The target is bacterial small ribosomal subunit protein uS8: MTDPIADMLTRLRNAVAVKKPEVVLPFSAVKFSIAKLLEAEHYIKKAEKIEITARPHIRVELKYENGRPALNHLKRISKPGQKIYVNKENVPRVLNGFGLAIVSTSKGIMSSQQARQDKVGGELMCEIW

The starting design is a 65-residue minibinder: GGQEEKRRKLRELEEELRSLYAFMDRKAEKYEKLPSGRKREKFRRTRRKAIREAERRVREQRAKQ

Co-folded model of the target and the binder:
């Protein structure tokens, strides 16, 4: 294991590239929180926790509009060997706020918009658009 | 080797540009309907800047071919 979040993003990117309807990933709370943010921001249709052979997984139902994926760009920012932290004043705006930045904070995994509202900083996990 | 990597990079940048157009077109469905104001103008400036930068990267990579 080197970077499970990078693995998640790569699996999503690859699945979208071949227009799969869904992706199944091994479960973790962090991955699931990221997937639920993607759902809330309308980048995927649905994220749900499921069990396969008594082990938890995440089922991500992918979203396509007019033949194009809703997930256009997935970038891993903070990595296990090179973590990137931001305070509430330094949280970047992806495409000036029209995209999504995901931050891991003491109050949980949240969008950069929510982190600014909650006045917290954290680890900048990834950028989506 | 080196030439193959340059072609791969070019194709990646071109695909990113196409994806950016699609993304911005979808966002425009919401933001171009707003009355004239700061939020609509912010969207227009953001789209223009993002597209210009992505186009610049493609042009620069093509020049390396």
């Amino acid at each position: 294991m080197t970077d499970p979040i990078a693995d998640m993003l790569t699996r999503l990117r690859n699945a979208v590239a071949v227009k799969k309807p869904e992706v199944v990933l091994p479960f973790s709370a962090v991955k699931f929180s990221i997937a639920k943010l993607l759902e809330a921001e309308h980048y995927i249709k649905k994220a749900e926790k499921i069990e396969i052979t008594a082990r938890p997984h995440i089922r991500v139902e992918l979203k396509y509009e007019n033949g194009r994926p809703a997930l256009n760009h997935l970038k891993r920012i903070s990595k296990p060997g090179q973590k990137i932290y931001v305070n509430k004043e330094n949280v970047p705006r992806v495409l000036n706020g029209f995209g999504l930045a995901i931050v891991s904070t003491s109050k949980g995994i949240m969008s950069s918009q929510q982190a600014r509202q909650d006045k917290v900083g954290g680890e900048l996990m990834c950028e989506i658009w | 080797g080196g030439q193959e990597e340059k072609r791969r990079k070019l194709r990646e940048l071109e695909e990113e540009l196409r994806s950016l157009y699609a993304f911005m077109d979808r966002k425009a469905e919401k933001y171009e309907k707003l009355p004239s104001g700061r939020k609509r103008e912010k969207f227009r400036r953001t789209r223009r800047k993002a597209i210009r930068e992505a186009e610049r990267r493609v042009r620069e990579q093509r020049a390396k071919q």

The site on uS8 combines hydrophobic side chains (Leu95, Phe98, Trp129) with polar and charged ones (Glu65, Arg68, Asn72, Asn96). The binder's first helix runs across most of it, while its second helix meets the target loop carrying Leu95, Asn96 and Phe98. All structures and binding effects here are computed, not measured, and may be mistaken.

## Round 1: G1S/A50F

In silico, G1S/A50F should raise affinity over the starting design. Binder Ala50, on helix 2, only grazes target Leu95, whereas the larger Phe50 rests against it. Binder Phe23 also picks up target Phe98. Better burial of the hydrophobic loop is the likely reason, since binder position 1 makes no lasting contact either way, but the edits aren't tested separately. Both go into the baseline.

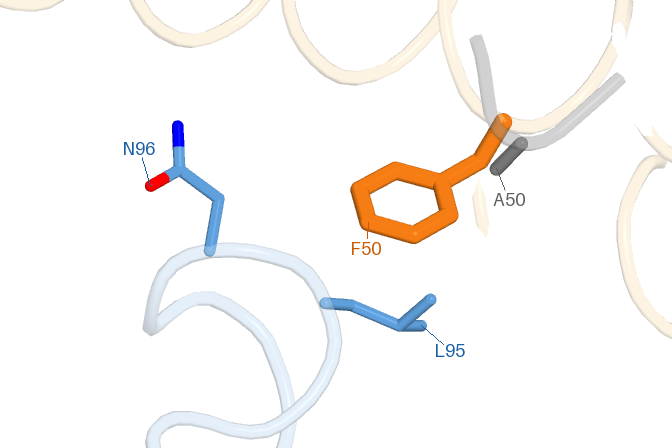
A50F beside target Leu95 and Asn96, with the old side chain in gray, the new one in orange and target residues in blue. Dashes in these pictures mark polar contacts in a single prediction; a bond that most other predictions lack is treated as absent in the text.

## Round 2: S19G

Swapping in S19G is predicted to give a stronger binder. Ser19 on binder helix 1 sits against target Trp129, while Gly19 just brushes it and target Asn72. Meanwhile, binder Phe23 reaches target Tyr43. Glycine usually costs helix stability, but removing the side chain may let this helix settle more snugly. The edit is kept.

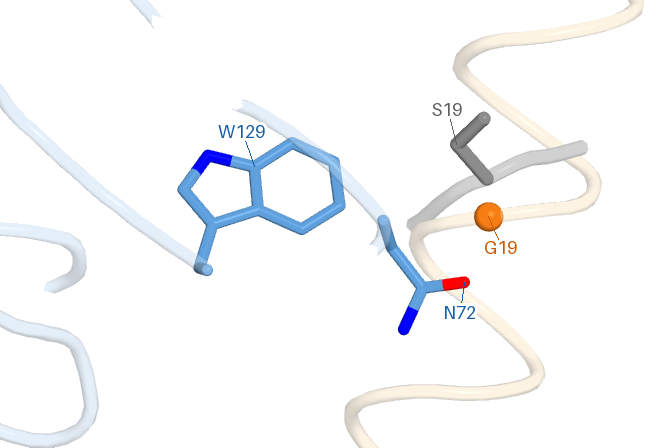
S19G with target Asn72 and Trp129.

## Round 3: M24F/S36P

The affinity prediction for M24F/S36P is an improvement over the baseline. The edited residues don't explain it directly: binder position 24 skims target Leu95 before and after, and loop position 36 has no stable contact. Elsewhere, binder Phe23 gains target Gly99, and binder Asp25 forms a salt bridge with target Arg68, so helix 1 may sit a little differently. Both edits carry forward.

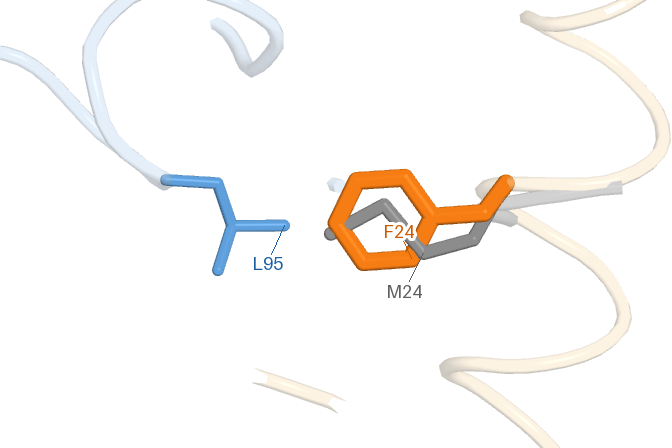
M24F next to target Leu95.

## Round 4: Y21L/F43Q

Against uS8, Y21L/F43Q is modelled as a far worse binder than the baseline. Binder Gln43 still lies against target Phe98, but a polar amide is probably a poorer partner for that ring than Phe was. Binder position 21 loses its light touch on target Arg68, and the salt bridge from binder Asp25 goes too. Either edit could be responsible, and neither is kept.

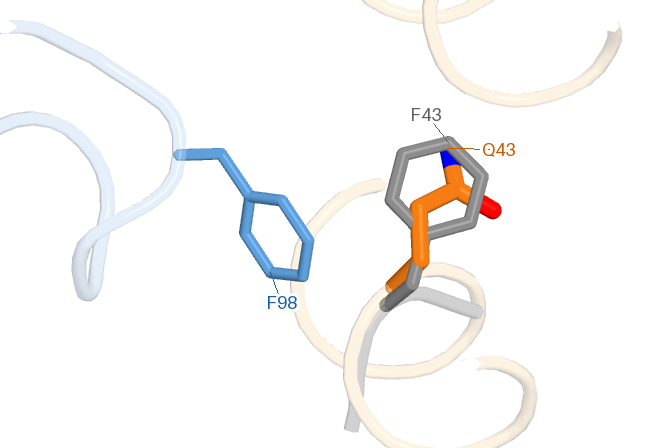
F43Q beside target Phe98.

## Round 5: E16L

For E16L, computed binding is about unchanged. Glu and Leu at this helix 1 position both lean on target Trp129. Glutamate's methylene groups may already supply the nonpolar surface this contact needs. The baseline keeps Glu16.

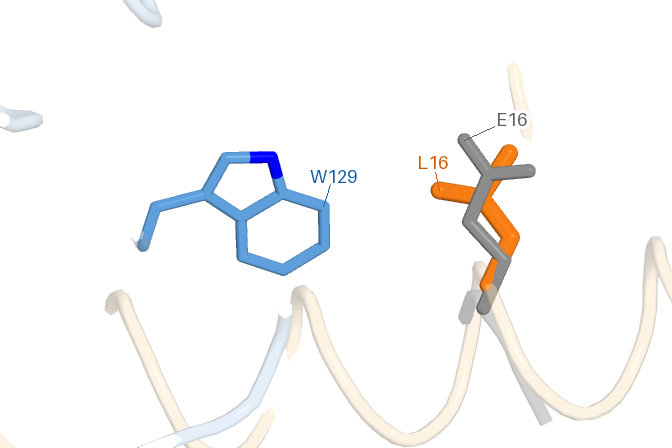
E16L with target Trp129.

## Round 6: L20K/F23I

In silico, L20K/F23I should lower affinity sharply. In the baseline, binder Leu20 covers target Leu95 and Trp129, and binder Phe23 nestles among those residues and target Tyr43, Phe98 and Gly99. The variant can't be placed reliably, so its contacts are unknown. Putting a charge into this hydrophobic patch while removing the neighbouring ring plausibly undoes the core. The baseline stays.

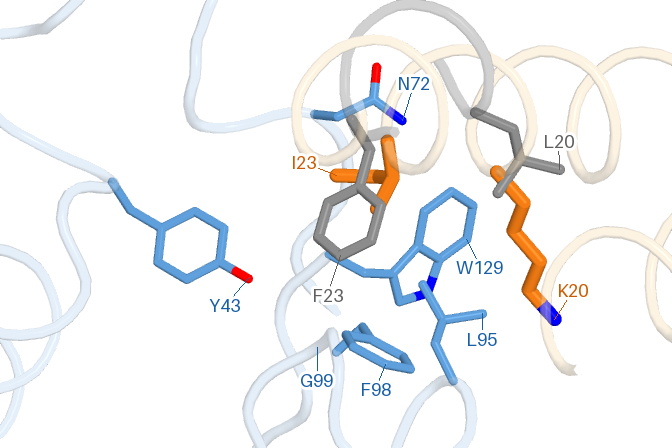
L20K/F23I among target Tyr43, Leu95, Phe98 and Trp129.

## Round 7: Y21F/T46E

Swapping in Y21F/T46E is expected to leave a much weaker binder. Like Thr46 before it, binder Glu46 hydrogen-bonds to target Asn96 and touches target Phe98. Binder position 21 loses its faint contact with target Arg68, and binder Lys42 comes off target Phe98. These small changes don't account for so large a drop, though a long, charged side chain may suit position 46 poorly. Both edits are dropped.

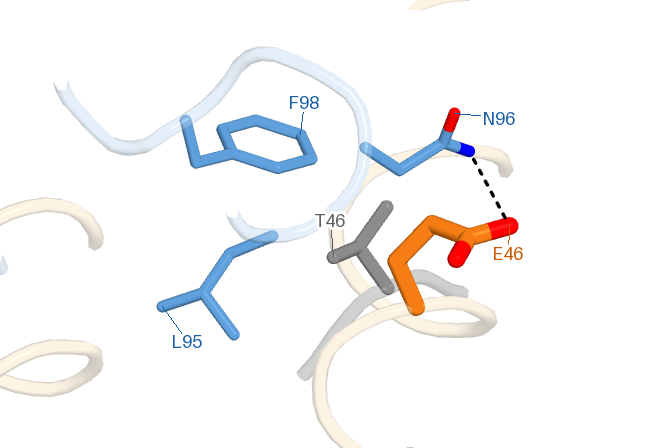
T46E near target Leu95, Asn96 and Phe98.

## Round 8: F23V/R26Y

The affinity forecast for F23V/R26Y is a decline from the baseline. Binder Val23 keeps target Leu95 and Trp129 and adds Asn72, but no longer reaches Tyr43, Phe98 or Gly99. Binder Tyr26 lies along the target loop from Glu65 to Ala70, without the hydrogen bonds Arg26 donates to the backbone of target His42 and Ala70. The new packing apparently can't cover these losses, so the baseline stands.

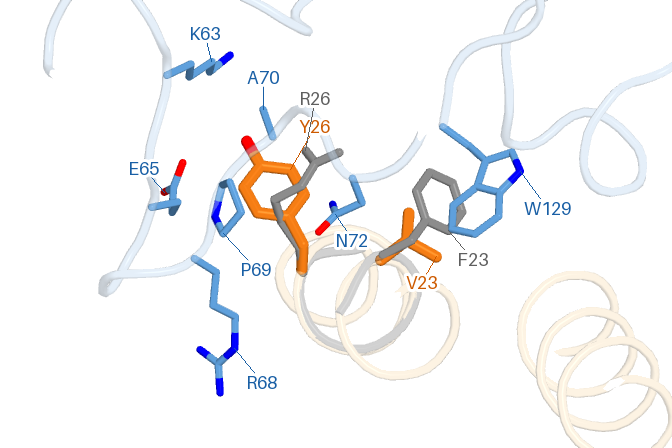
F23V/R26Y with target Glu65, Arg68, Ala70 and Trp129, the old binder laid onto the new pose.

## Round 9: F23N

For F23N, computed binding is weaker. Binder Asn23 retains only target Trp129, and binder Arg26 and Lys27 lose their hydrogen bonds to the backbone of target His42 and Phe98, respectively. Target Arg68 now pairs with binder Glu15 instead of Asp25. This lone edit suggests the ring both fills the hydrophobic patch and positions its polar neighbours. Phe23 stays.

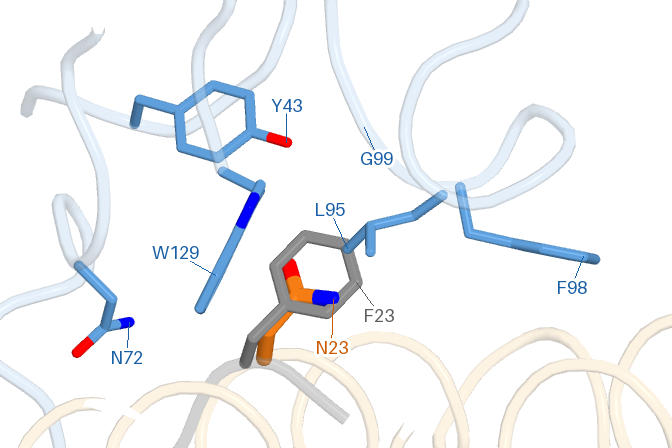
F23N among target Tyr43, Leu95, Phe98 and Trp129.

## Round 10: K42M/F50L

Against this target, K42M/F50L is predicted to bind worse than the baseline. On helix 2, binder Met42 still touches target Phe98 but lacks the amine that Lys42 uses to bond to the backbone of target Asn96. Binder Leu50 still meets target Leu95, with less surface to offer than Phe. Either change could matter, and neither carries forward.

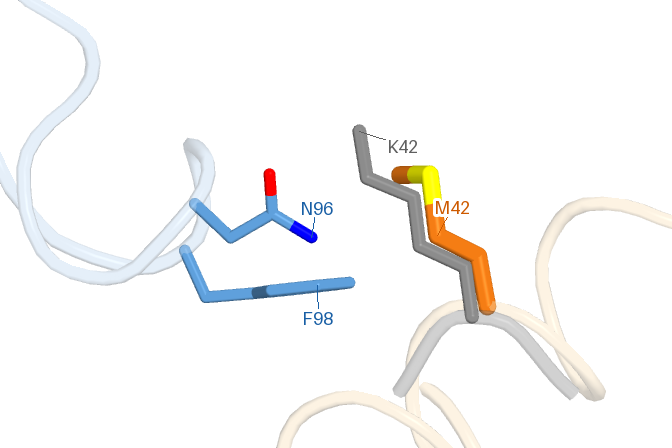
K42M beside target Asn96 and Phe98.

## Round 11: R26E/T46V

In silico, R26E/T46V should reduce affinity greatly. Binder Glu26 gives up arginine's bonds to the target backbone and puts a negative charge near target Glu65. Binder Val46 has threonine's shape and keeps its packing, but has no hydroxyl for target Asn96. Repulsion and lost hydrogen bonds probably add up. The baseline is unchanged.

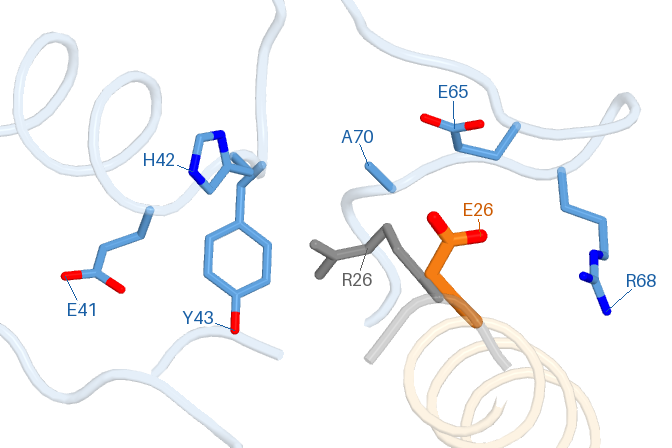
R26E with target His42, Tyr43, Glu65 and Ala70.

## Round 12: A22V/F23I

Swapping in A22V/F23I is predicted to weaken the binder. Binder Val22 keeps target Arg68 and adds Asn72, but binder Ile23 holds only target Leu95 and Trp129. Binder Arg26 also loses its bond to target His42. Hydrophobicity alone seems insufficient at position 23, although A22V may contribute to the drop. Neither edit is kept.

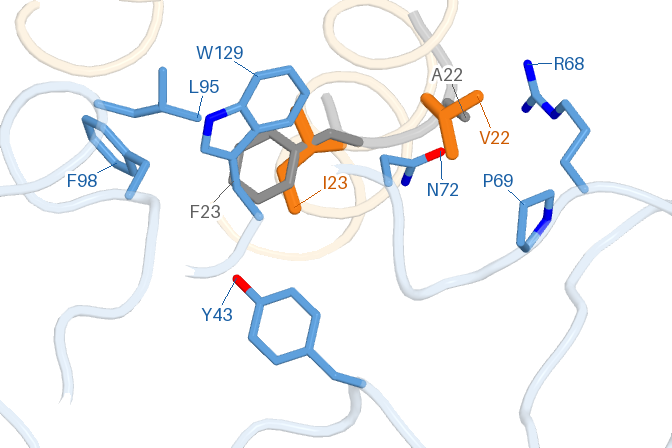
A22V/F23I near target Arg68, Asn72, Leu95 and Trp129.

## Round 13: F23L/K27R

Predicted affinity for F23L/K27R falls below the baseline. Binder Arg27 preserves lysine's hydrogen bond to the backbone of target Phe98 and adds one to target Tyr43. Binder Leu23, however, touches only target Trp129, and the binder's polar links to target Arg68 and His42 disappear. The extra bond apparently doesn't make up for that, and the baseline holds.

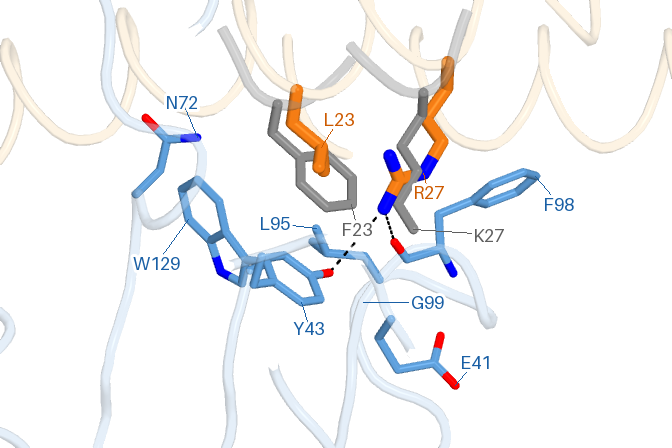
F23L/K27R with target Tyr43, Phe98 and Trp129.

## Round 14: F23L

Against uS8, F23L alone is modelled as a worse binder than the baseline. Binder Leu23 again keeps only target Trp129, while binder Asp25 and Arg26 again lose their bonds to target Arg68 and His42. These losses therefore don't require K27R. Leucine probably lacks the reach and flat face needed to span the patch, so Phe23 remains.

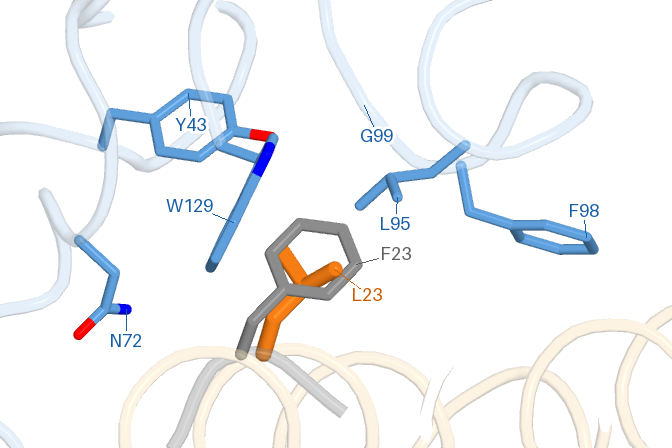
F23L among target Tyr43, Leu95, Phe98 and Trp129.

## Round 15: E16S/F43M

For E16S/F43M, computed binding is far weaker. The binder adopts a different pose, with its Ser16 off target Trp129 and its Met43 only skimming target Phe98. Loosening a contact on each helix may be what lets it move. The neutral E16L result doesn't clear E16S, because leucine keeps the contact that serine loses. Both edits are discarded.

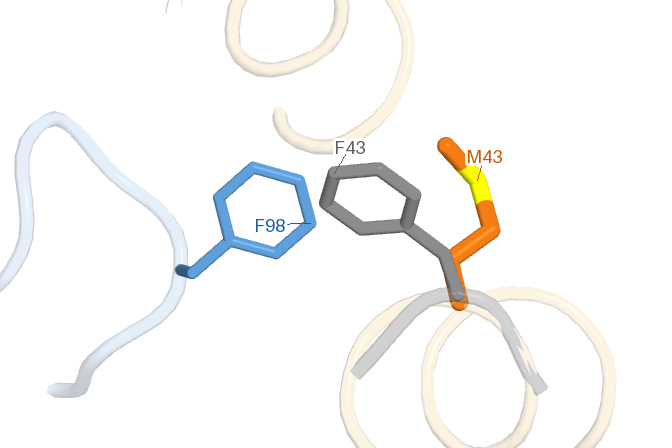
F43M beside target Phe98, the old binder laid onto the new pose.

## Round 16: E29Q/F50L

In silico, E29Q/F50L should lower affinity. Binder Gln29 removes a negative charge near target Glu65, which ought to help, and binder Leu50 still contacts target Leu95, so the contacts offer no clear cause. F50L also appears in round 10, which hints that the larger ring matters, but it is never tested alone. The baseline stays.

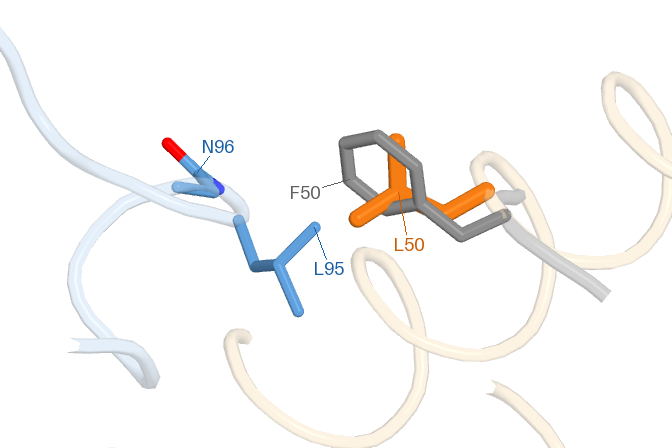
F50L near target Leu95 and Asn96.

## Round 17: F23Y/K27E

Swapping in F23Y/K27E is expected to give a far weaker binder. No trustworthy pose emerges, so any explanation is tentative. Binder Tyr23 would bring a hydroxyl into the closely packed space that Phe23 fills, and the side chain of binder Glu27 can't donate lysine's hydrogen bond to the backbone of target Phe98. Neither edit is adopted.

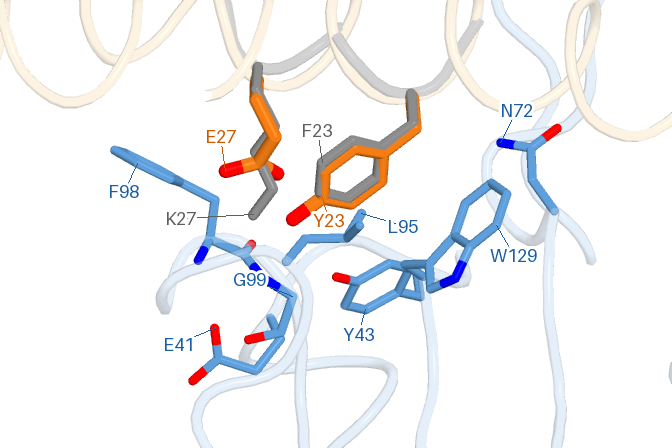
F23Y/K27E with target Glu41, Tyr43, Phe98 and Trp129, the variant laid onto the baseline's pose.

## Round 18: F23R/Y31L

The affinity prediction for F23R/Y31L is a steep decline from the baseline. Binder Arg23 hydrogen-bonds to target Tyr43 and the Phe98 backbone but leaves target Leu95 and Gly99. Binder Arg26 and Lys27 lose their bonds to target His42 and Phe98. Burying a charge is a likely cost, though binder Leu31, which touches target Phe98 as Tyr31 does, may share the blame. The baseline is retained.

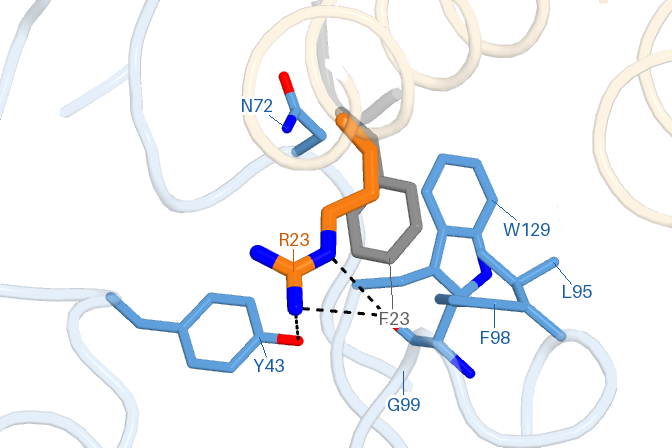
F23R among target Tyr43, Leu95, Phe98 and Trp129.

## The resulting design

The best design is the round 3 baseline, G1S/S19G/M24F/S36P/A50F. It has a confidently modelled interface and is predicted to bind far better than the start.

Its sequence is: SGQEEKRRKLRELEEELRGLYAFFDRKAEKYEKLPPGRKREKFRRTRRKFIREAERRVREQRAKQ

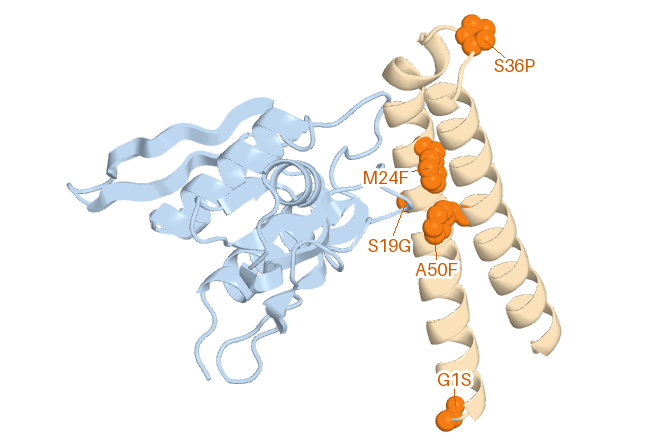
The whole final complex, with the target in pale blue, the binder in pale orange and side chains that differ from the start as orange spheres.

Above all, the predictions favor Phe at binder position 23, spanning target Tyr43, Leu95, Phe98, Gly99 and Trp129. Leu and Asn each fall short alone, and every paired replacement does too. Nearby on helix 1, they favor a hydrophobic Leu20 and a tiny Gly19, while position 16 accepts Glu or Leu.

Against the target's Leu95 to Phe98 loop, the favored binder presents aromatic rings (Tyr31, Phe43, Phe50) and hydrogen-bond donors (Lys27, Lys42, Thr46). On the polar side, binder Arg26 bonds to the target backbone and binder Asp25 pairs with target Arg68. These preferences rest on contacts and paired edits, so they are less certain.

The predictions argue against charges at binder positions 20 and 23, acids at 26, 27 and 46, and smaller or polar replacements for the rings at 43 and 50.